The target is a HicB-like antitoxin domain-containing protein from a toxin-antitoxin system of the Patescibacteria group. Its binding site comprised a helical face, bearing both acidic and hydrophobic side chains, and the neighbouring strands and loops. The binder was a 114-residue nanobody. All structures and outcomes reported here were predicted by a structural model and, though plausible, have not been verified by experiment.

Target sequence: MNKKKILNYLIIIEPDERTGTDEPCFSVYCPILGLADSGDTIEEAMANMTELIKFHLESLSKEGEPIPIEKPEKGIIGTLQVPLPKLAKLIPA

Starting nanobody: QVQLQESGGGLVQAGGSLRLSCAASGSISSDDIMGWYRQAPGKQREFVAISGENHTSYAGSVKGRFTISRDNAKNTVYLQMNSLEPEDTAVYYCNVKYEGDIYWGQGTQVTVSA

This is the structural model for those sequences.
Amino acid sequence: MNKKKILNYLIIIEPDERTGTDEPCFSVYCPILGLADSGDTIEEAMANMTELIKFHLESLSKEGEPIPIEKPEKGIIGTLQVPLPKLAKLIPA
Amino acid sequence: QVQLQESGGGLVQAGGSLRLSCAASGSISSDDIMGWYRQAPGKQREFVAISGENHTSYAGSVKGRFTISRDNAKNTVYLQMNSLEPEDTAVYYCNVKYEGDIYWGQGTQVTVSA
Repeated sequence: MNKKKILNYLIIIEPDERTGTDEPCFSVYCPILGLADSGDTIEEAMANMTELIKFHLESLSKEGEPIPIEKPEKGIIGTLQVPLPKLAKLIPA
Repeated sequence: QVQLQESGGGLVQAGGSLRLSCAASGSISSDDIMGWYRQAPGKQREFVAISGENHTSYAGSVKGRFTISRDNAKNTVYLQMNSLEPEDTAVYYCNVKYEGDIYWGQGTQVTVSA
């Protein structure tokens, strides 16, 4: 019995706006593969990125290029809540 | 069985434009993903753009400068490259996913001089 292998890739999804229309959308980025995509919903952005990653990995494999993979011990992505200082000036990054 | 034929490469000065074409043989449909990759000497082949049925995607380094488009009646995908930079110098390859397999073209050289 052959064991199927599944690869896991970290993606970062951010709210965004479409150029020209300012309609809300979501951007999605896969850092280790250097891939970007978008969608009208989070679900659509994830689906589009999934299809892009599948196509990309198949294309690299067909050409014999090495496939980058995530290293599990590299770290954890999380968020922290900190108090807003008095009189703070905030700037979008 | 699909054969892909790229054309439109050449030498251009920085800031210039080129349009690449990739014609596919066979019964490619609008559902078949077609894409562009590029490979500079000594580097791995890297993603540039794809066109699926209702969606296009671009590498971050080319977004806003390059546009992929498609003429399904001609089984042809295009890459309009504007604001070219010397870092865009590479062999550009077309590919397609057809009936579960990936087919690659032979490549066309793009050289951007300073």

Residues are numbered sequentially along each chain, without an antibody numbering scheme. All mutations were in the nanobody, and each variant was built on and compared with the running best, initially the starting design.

## Variant 1

Y58F/I102P was likely, relative to the running best, to be strongly detrimental to binding. In the nanobody, Tyr58 of CDR2 had only grazed target Ala36, whereas Ile102 of CDR3 had packed against target Phe55, Glu58, Ser59 and Lys62. The variant could not be placed reliably on the target. Proline may have shrunk that broad contact and strained the loop, but its effect was not isolated.

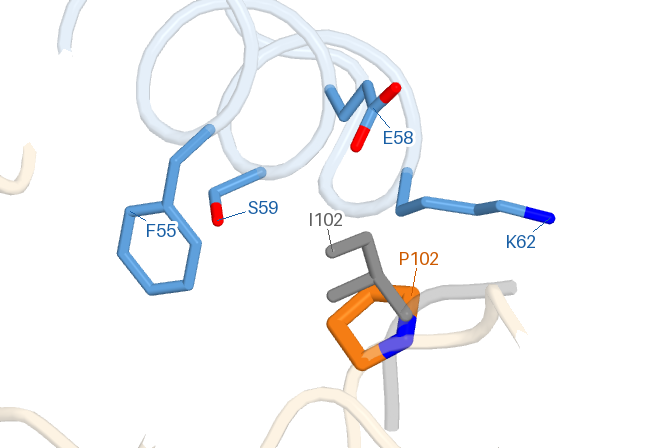
I102P beside target Phe55, Glu58, Ser59 and Lys62, with the old side chain in gray, the new one in orange and target residues in blue. Here and below, any dashes link polar atoms that lie close in one sampled model; only those that persist from model to model count as bonds in the text.

## Variant 2

Variant I33F/N95Y/I102Q, assessed against the target, showed a large loss in predicted affinity. Nanobody Ile33 (CDR1), Asn95 (CDR3) and Ile102 had all rested on target Phe55, and Asn95 had also hydrogen-bonded to target Ser59. No dependable complex emerged. Two added rings and a polar glutamine plausibly disrupted the fit around Phe55.

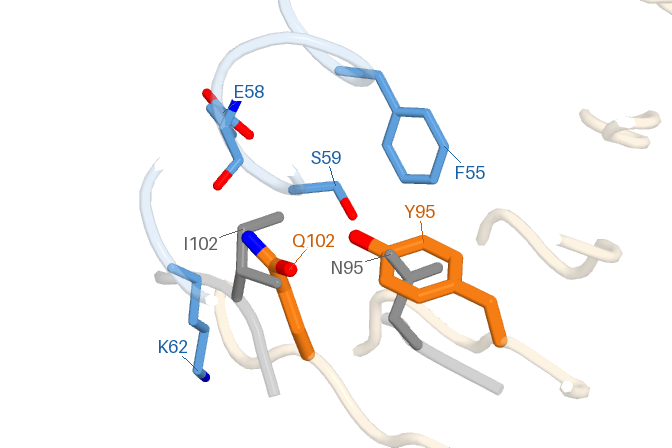
I102Q and N95Y with target Phe55, Glu58, Ser59 and Lys62.

## Variant 3

With I33H/H55M/K97N, modelled binding went down sharply, and the binding mode became uncertain. Nanobody His55 (CDR2) had hydrogen-bonded to target Asp37, and Lys97 (CDR3) had formed a salt bridge with target Glu58. Methionine cannot donate that hydrogen bond and asparagine carries no charge. Either change could have contributed, as could a polar histidine where Ile33 had packed on target Glu51 and Phe55.

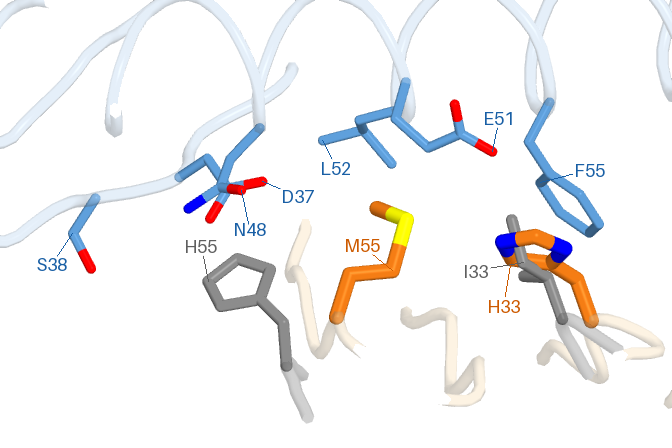
H55M and I33H near target Asp37, Asn48, Glu51 and Phe55.

## Variant 4

H55Y/N95Q/I102T was expected to be highly detrimental to binding. The mutations replaced the nanobody's hydrogen-bond partners for target Asp37 and Ser59 with longer side chains, and made position 102 smaller and more polar. With no reliable complex to inspect, the cause could not be assigned.

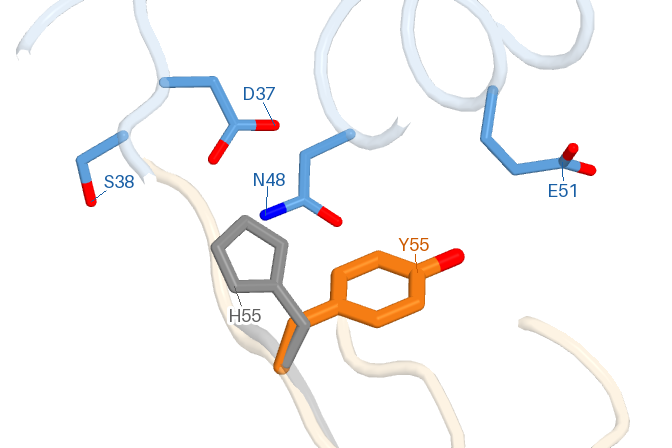
H55Y, with the variant laid onto the earlier design's pose, near target Asp37, Ser38, Asn48 and Glu51.

## Variant 5

Variant S57D/D101E registered a large drop in computed affinity and had no well-defined position on the target. Nanobody Ser57 (CDR2) had hydrogen-bonded to target Asp37, so an aspartate there probably brought like charges together. D101E preserved the charge with which CDR3 had paired with target Lys62, although its extra length may also have mattered.

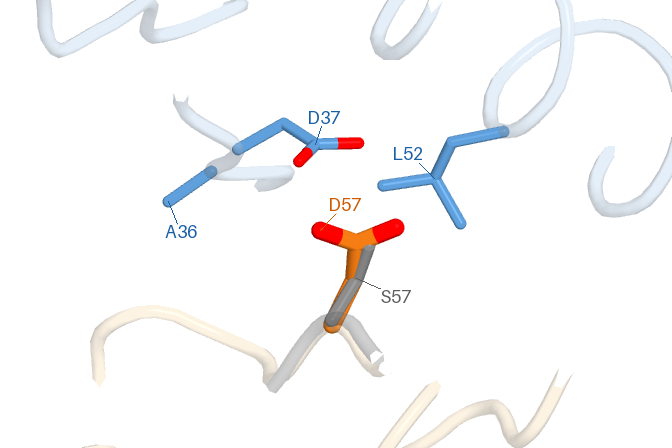
S57D beside target Ala36, Asp37 and Leu52.

## Variant 6

With N95P, predicted binding went down. Proline still packed on target Phe55 but lacked asparagine's hydrogen bond to target Ser59. Framework Tyr37 also lost its packing on Ser59, while framework Trp104 gained a hydrogen bond to target Glu63. The new bond apparently did not compensate, suggesting that the small amide at position 95 did more than fill space.

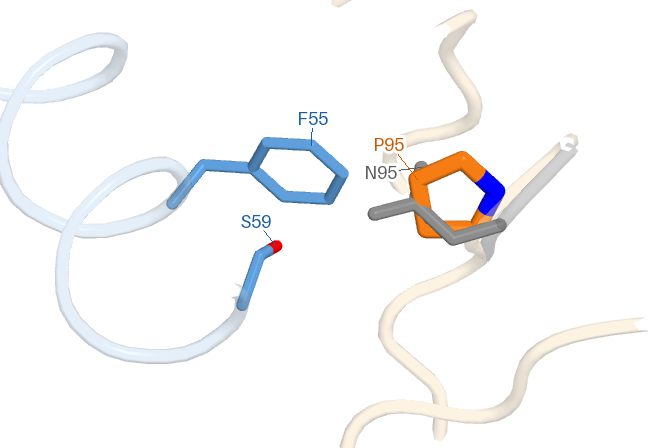
N95P with target Phe55 and Ser59.

## Variant 7

N95R was likely to be severely detrimental to binding, and no credible complex was obtained. Nanobody Asn95 had fitted against target Phe55 and Ser59, both uncharged. Arginine can donate hydrogen bonds, but it was probably too long for this space and its charge poorly accommodated.

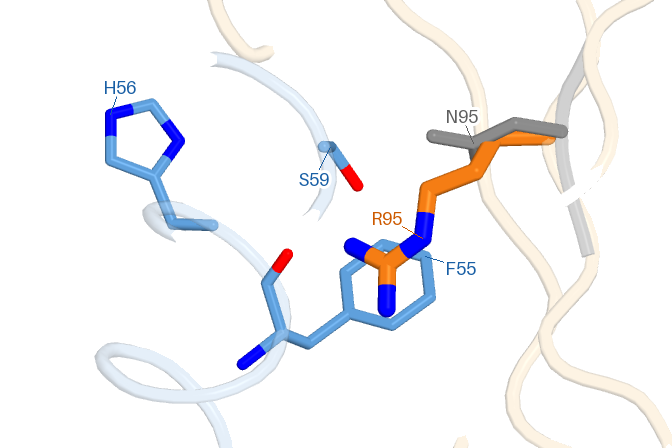
N95R, with the variant superposed on the earlier design's pose, near target Phe55, His56 and Ser59.

## Variant 8

Variant G35I/I102Y gave a steep loss in modelled affinity. Nanobody Gly35 (CDR1) had lain just within reach of target Phe55, against which Ile102 also packed. Both replacements added bulk, so crowding around that ring could explain why no settled arrangement was found. Their separate effects remained unknown.

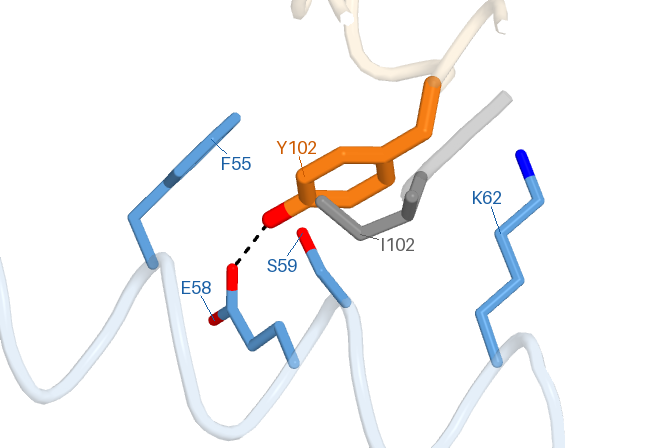
I102Y beside target Phe55, Glu58, Ser59 and Lys62.

## Variant 9

With I33T/S57W/N95F, computed binding fell substantially, leaving no trustworthy structure of the complex. Threonine offered less hydrophobic surface to target Phe55. Large rings replaced nanobody Ser57 and Asn95, the small hydrogen-bond partners of target Asp37 and Ser59, and may not have fitted.

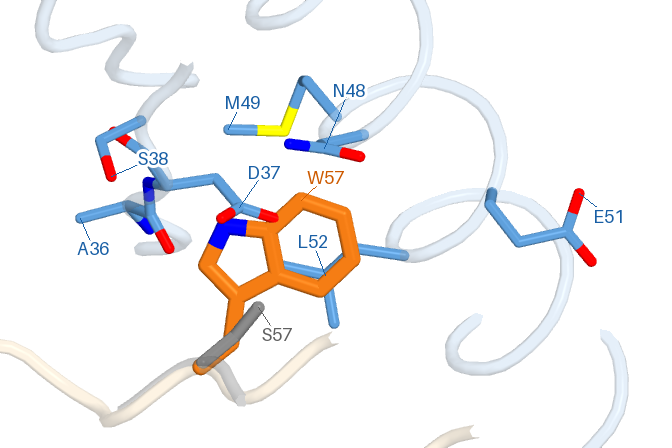
S57W, with the variant laid onto the earlier design's pose, among target residues including Asp37, Asn48 and Leu52.

## Variant 10

H55R/T56N/A59T was likely, relative to the running best, to be beneficial for binding. Nanobody His55 had hydrogen-bonded to target Asp37 and packed on Asp37 and Asn48. Arg55 kept the packing, formed salt bridges with target Asp37 and Glu51, and hydrogen-bonded to the target backbone at Asn48.

Elsewhere in CDR2, Asn56 gave up threonine's faint contact with target Asp37, and Thr59 brushed target Gly34, where alanine had made no stable contact. A long cation between two carboxylates was the most plausible source of the gain, although it was not tested alone. All three mutations were carried forward.

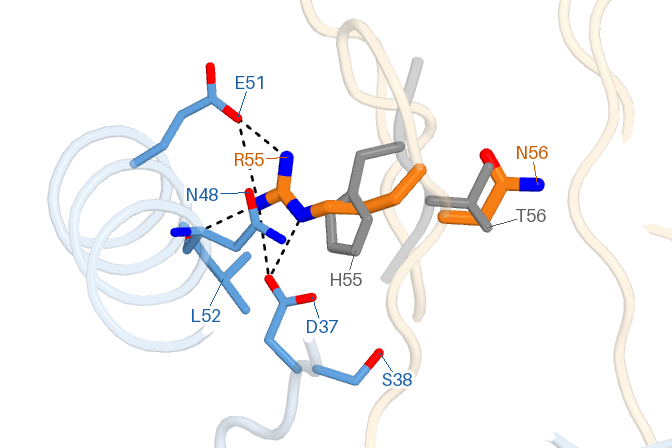
H55R and T56N with target Asp37, Asn48 and Glu51.

## Variant 11

Variant R55K/N95I showed a large loss in predicted affinity, and its placement was unresolved. Lysine kept the positive charge but lacked the branched guanidinium with which nanobody Arg55 could engage target Asp37, Glu51 and Asn48 together. Isoleucine could not hydrogen-bond to target Ser59. Because position 95 had already proved sensitive, lysine could not be blamed specifically.

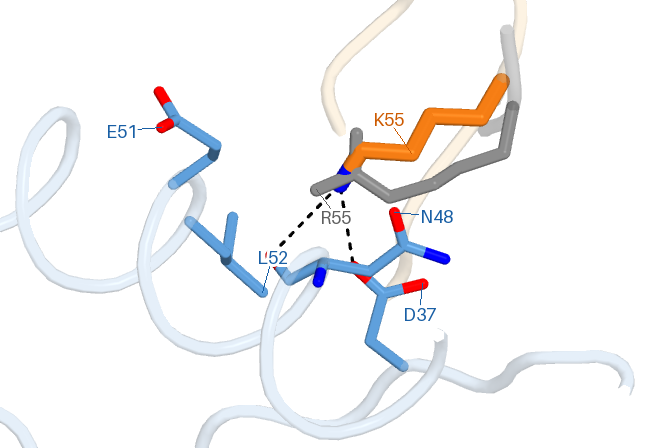
R55K near target Asp37, Asn48, Glu51 and Leu52.

## Variant 12

With S57A/Y58I, modelled binding went up. Nanobody Ala57 packed on target Asp37 in place of serine's hydrogen bond, and Ile58 only skimmed target Ala36, as tyrosine had. Nanobody Arg55 lost its packing on Asp37 but kept its salt bridges. These contacts did not explain the gain, though they indicated that the serine hydroxyl was dispensable with Arg55 present. Both mutations joined the running best.

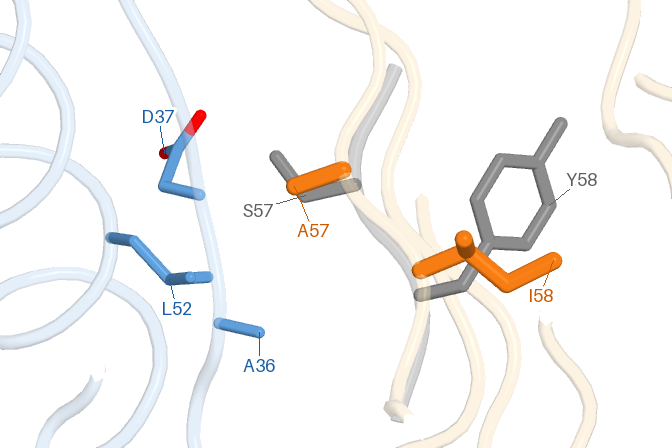
S57A and Y58I beside target Ala36, Asp37 and Leu52.

## Variant 13

R55S/A57Y was expected to be strongly detrimental to binding, and the model found no convincing complex. Serine was too short and uncharged to reproduce nanobody Arg55's salt bridges with target Asp37 and Glu51. Tyrosine added a ring where Ala57 had sat against Asp37. Lost charge pairing, crowding or both may have been responsible.

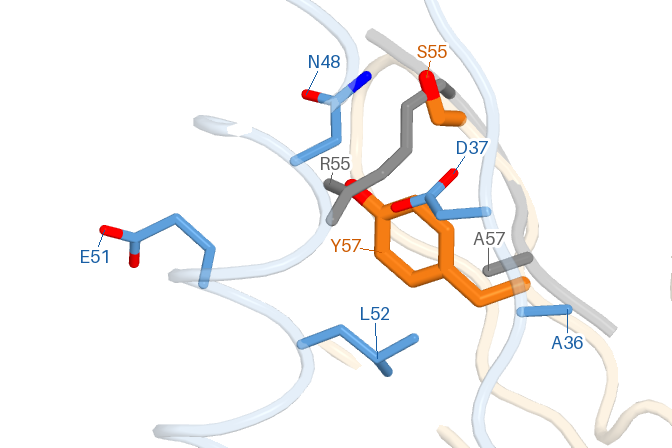
A57Y and R55S with target Ala36, Asp37, Asn48, Glu51 and Leu52.

## Variant 14

Variant N95R, now on the revised CDR2, again produced a large loss in computed affinity with no reliable binding mode. Nanobody Asn95 had still been packing on target Phe55 and hydrogen-bonding to target Ser59. The repeated result pointed to a local misfit that the CDR2 changes could not offset.

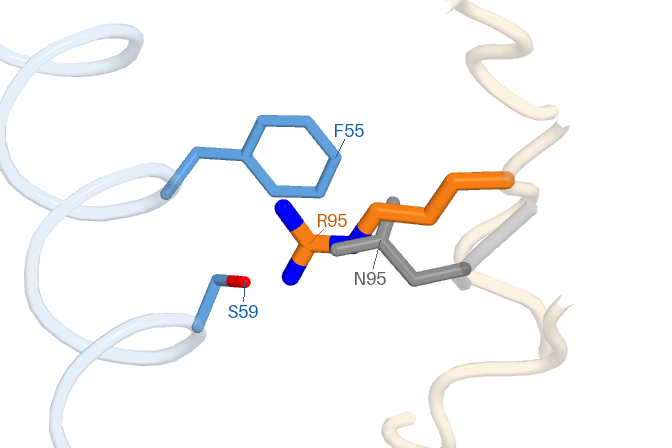
N95R beside target Phe55 and Ser59.

## Variant 15

With I33P/R55Y/N95I, predicted binding dropped steeply. The mutations removed the nanobody's charged partner for target Asp37 and Glu51 and its hydrogen bond from position 95 to target Ser59. Proline may also have reshaped CDR1 beside target Phe55. The complex was too uncertain to separate these effects.

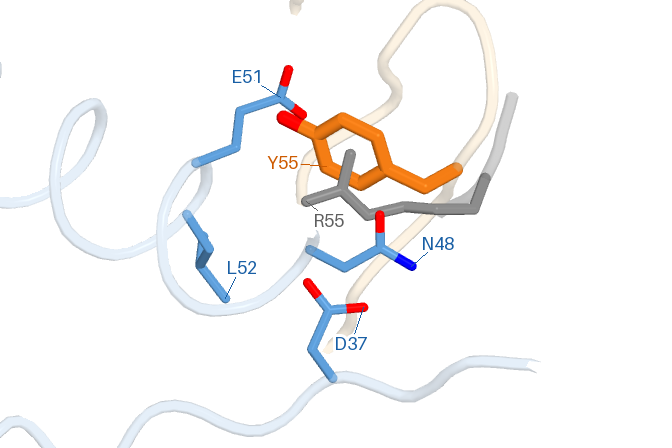
R55Y, with the variant superposed on the earlier design's pose, near target Asp37, Asn48, Glu51 and Leu52.

## Variant 16

R55Y alone was likely to be highly detrimental to binding, and it yielded no dependable complex. This isolated nanobody position 55. A rigid, neutral phenol presumably could not replace arginine's salt bridges with target Asp37 and Glu51 or its bond to the Asn48 backbone. Since the smaller histidine had supported a complex earlier, tyrosine's size may have mattered as well as its lack of charge.

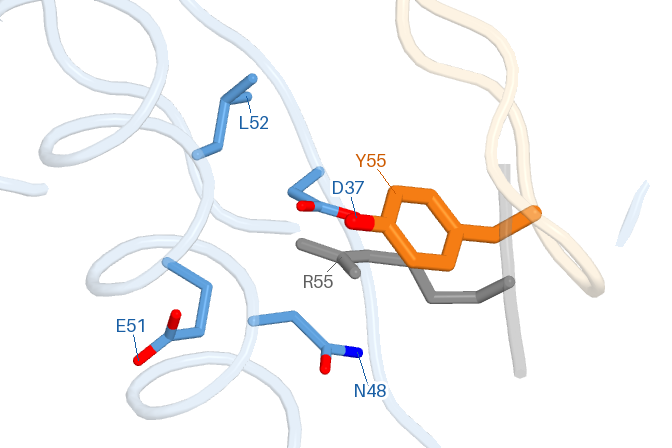
R55Y with target Asp37, Asn48, Glu51 and Leu52.

## Variant 17

Variant I50W/I102W showed a large loss in modelled affinity and could not be positioned with any certainty. Nanobody Ile50 (CDR2) had packed on target Leu52 and Phe55, and Ile102 on Phe55 and its helical neighbours. Tryptophan kept both positions hydrophobic, so excess volume at one or both was the likelier problem.

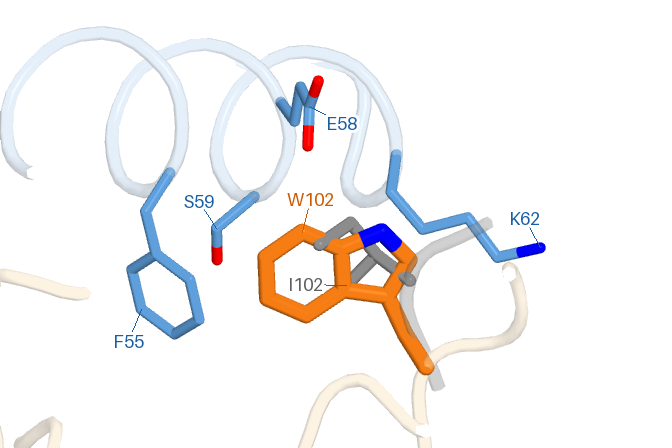
I102W beside target Phe55, Glu58, Ser59 and Lys62.

## Variant 18

With G52A, computed binding went up. Nanobody Gly52 (CDR2) had made no persistent contact, and alanine only lightly touched target Glu51. Framework Trp104 gained a hydrogen bond to the target backbone at Ser59, while Tyr37 lost its packing on that residue. The methyl group may have stiffened CDR2 or subtly shifted the nanobody, since its direct contact seemed too slight to explain the gain. The mutation was retained.

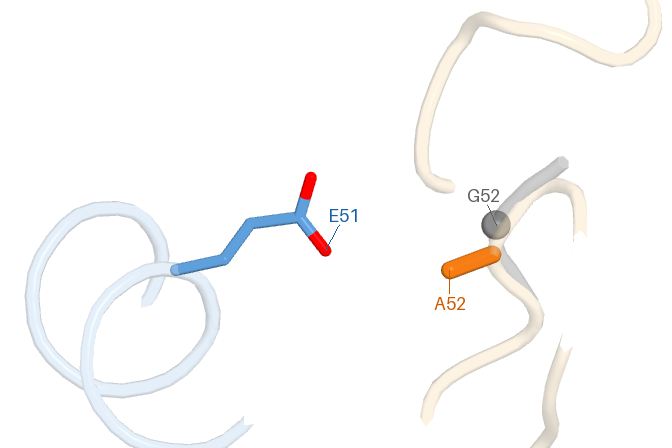
G52A next to target Glu51.

## The best design and the target's preferences

Variant 18 was the best overall. It carried G52A/H55R/T56N/S57A/Y58I/A59T, all in CDR2, and was predicted to bind far better than the starting design, with a confidently modelled interface.

Final nanobody: QVQLQESGGGLVQAGGSLRLSCAASGSISSDDIMGWYRQAPGKQREFVAISAENRNAITGSVKGRFTISRDNAKNTVYLQMNSLEPEDTAVYYCNVKYEGDIYWGQGTQVTVSA

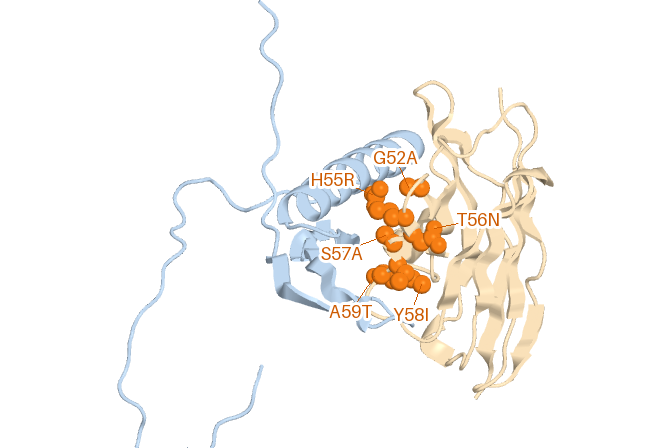
The final complex, with the target in pale blue, the nanobody in pale orange and side chains that differ from the start as orange spheres.

The predictions favored a close fit around target Phe55, supplied by isoleucines at nanobody positions 33, 50 and 102 and by a small amide, Asn95, that also bonded to target Ser59. Nanobody Phe47 covered target Leu35 and Leu52, Tyr37 hydrogen-bonded to target His56, and Trp104 lay against target Ser59, Lys62 and Glu63. These framework residues were never varied.

Around this core, the predictions favored complementary charges, notably nanobody Arg55 between target Asp37 and Glu51. Nanobody Lys97, Arg45 and Asp101 paired with target Glu58, Glu63 and Lys62, respectively. Small residues suited the rest of the CDR2 contact: alanine at positions 52 and 57, and Thr59, which in the final complex hydrogen-bonded to the target backbone at Gly34.

The changes most clearly disfavored were arginine or proline at nanobody position 95 and tyrosine at position 55. On weaker evidence from combined mutations, the predictions also argued against replacing Ile33 or Ile102, adding bulk around target Phe55, and placing an acidic or aromatic side chain at position 57 beside target Asp37.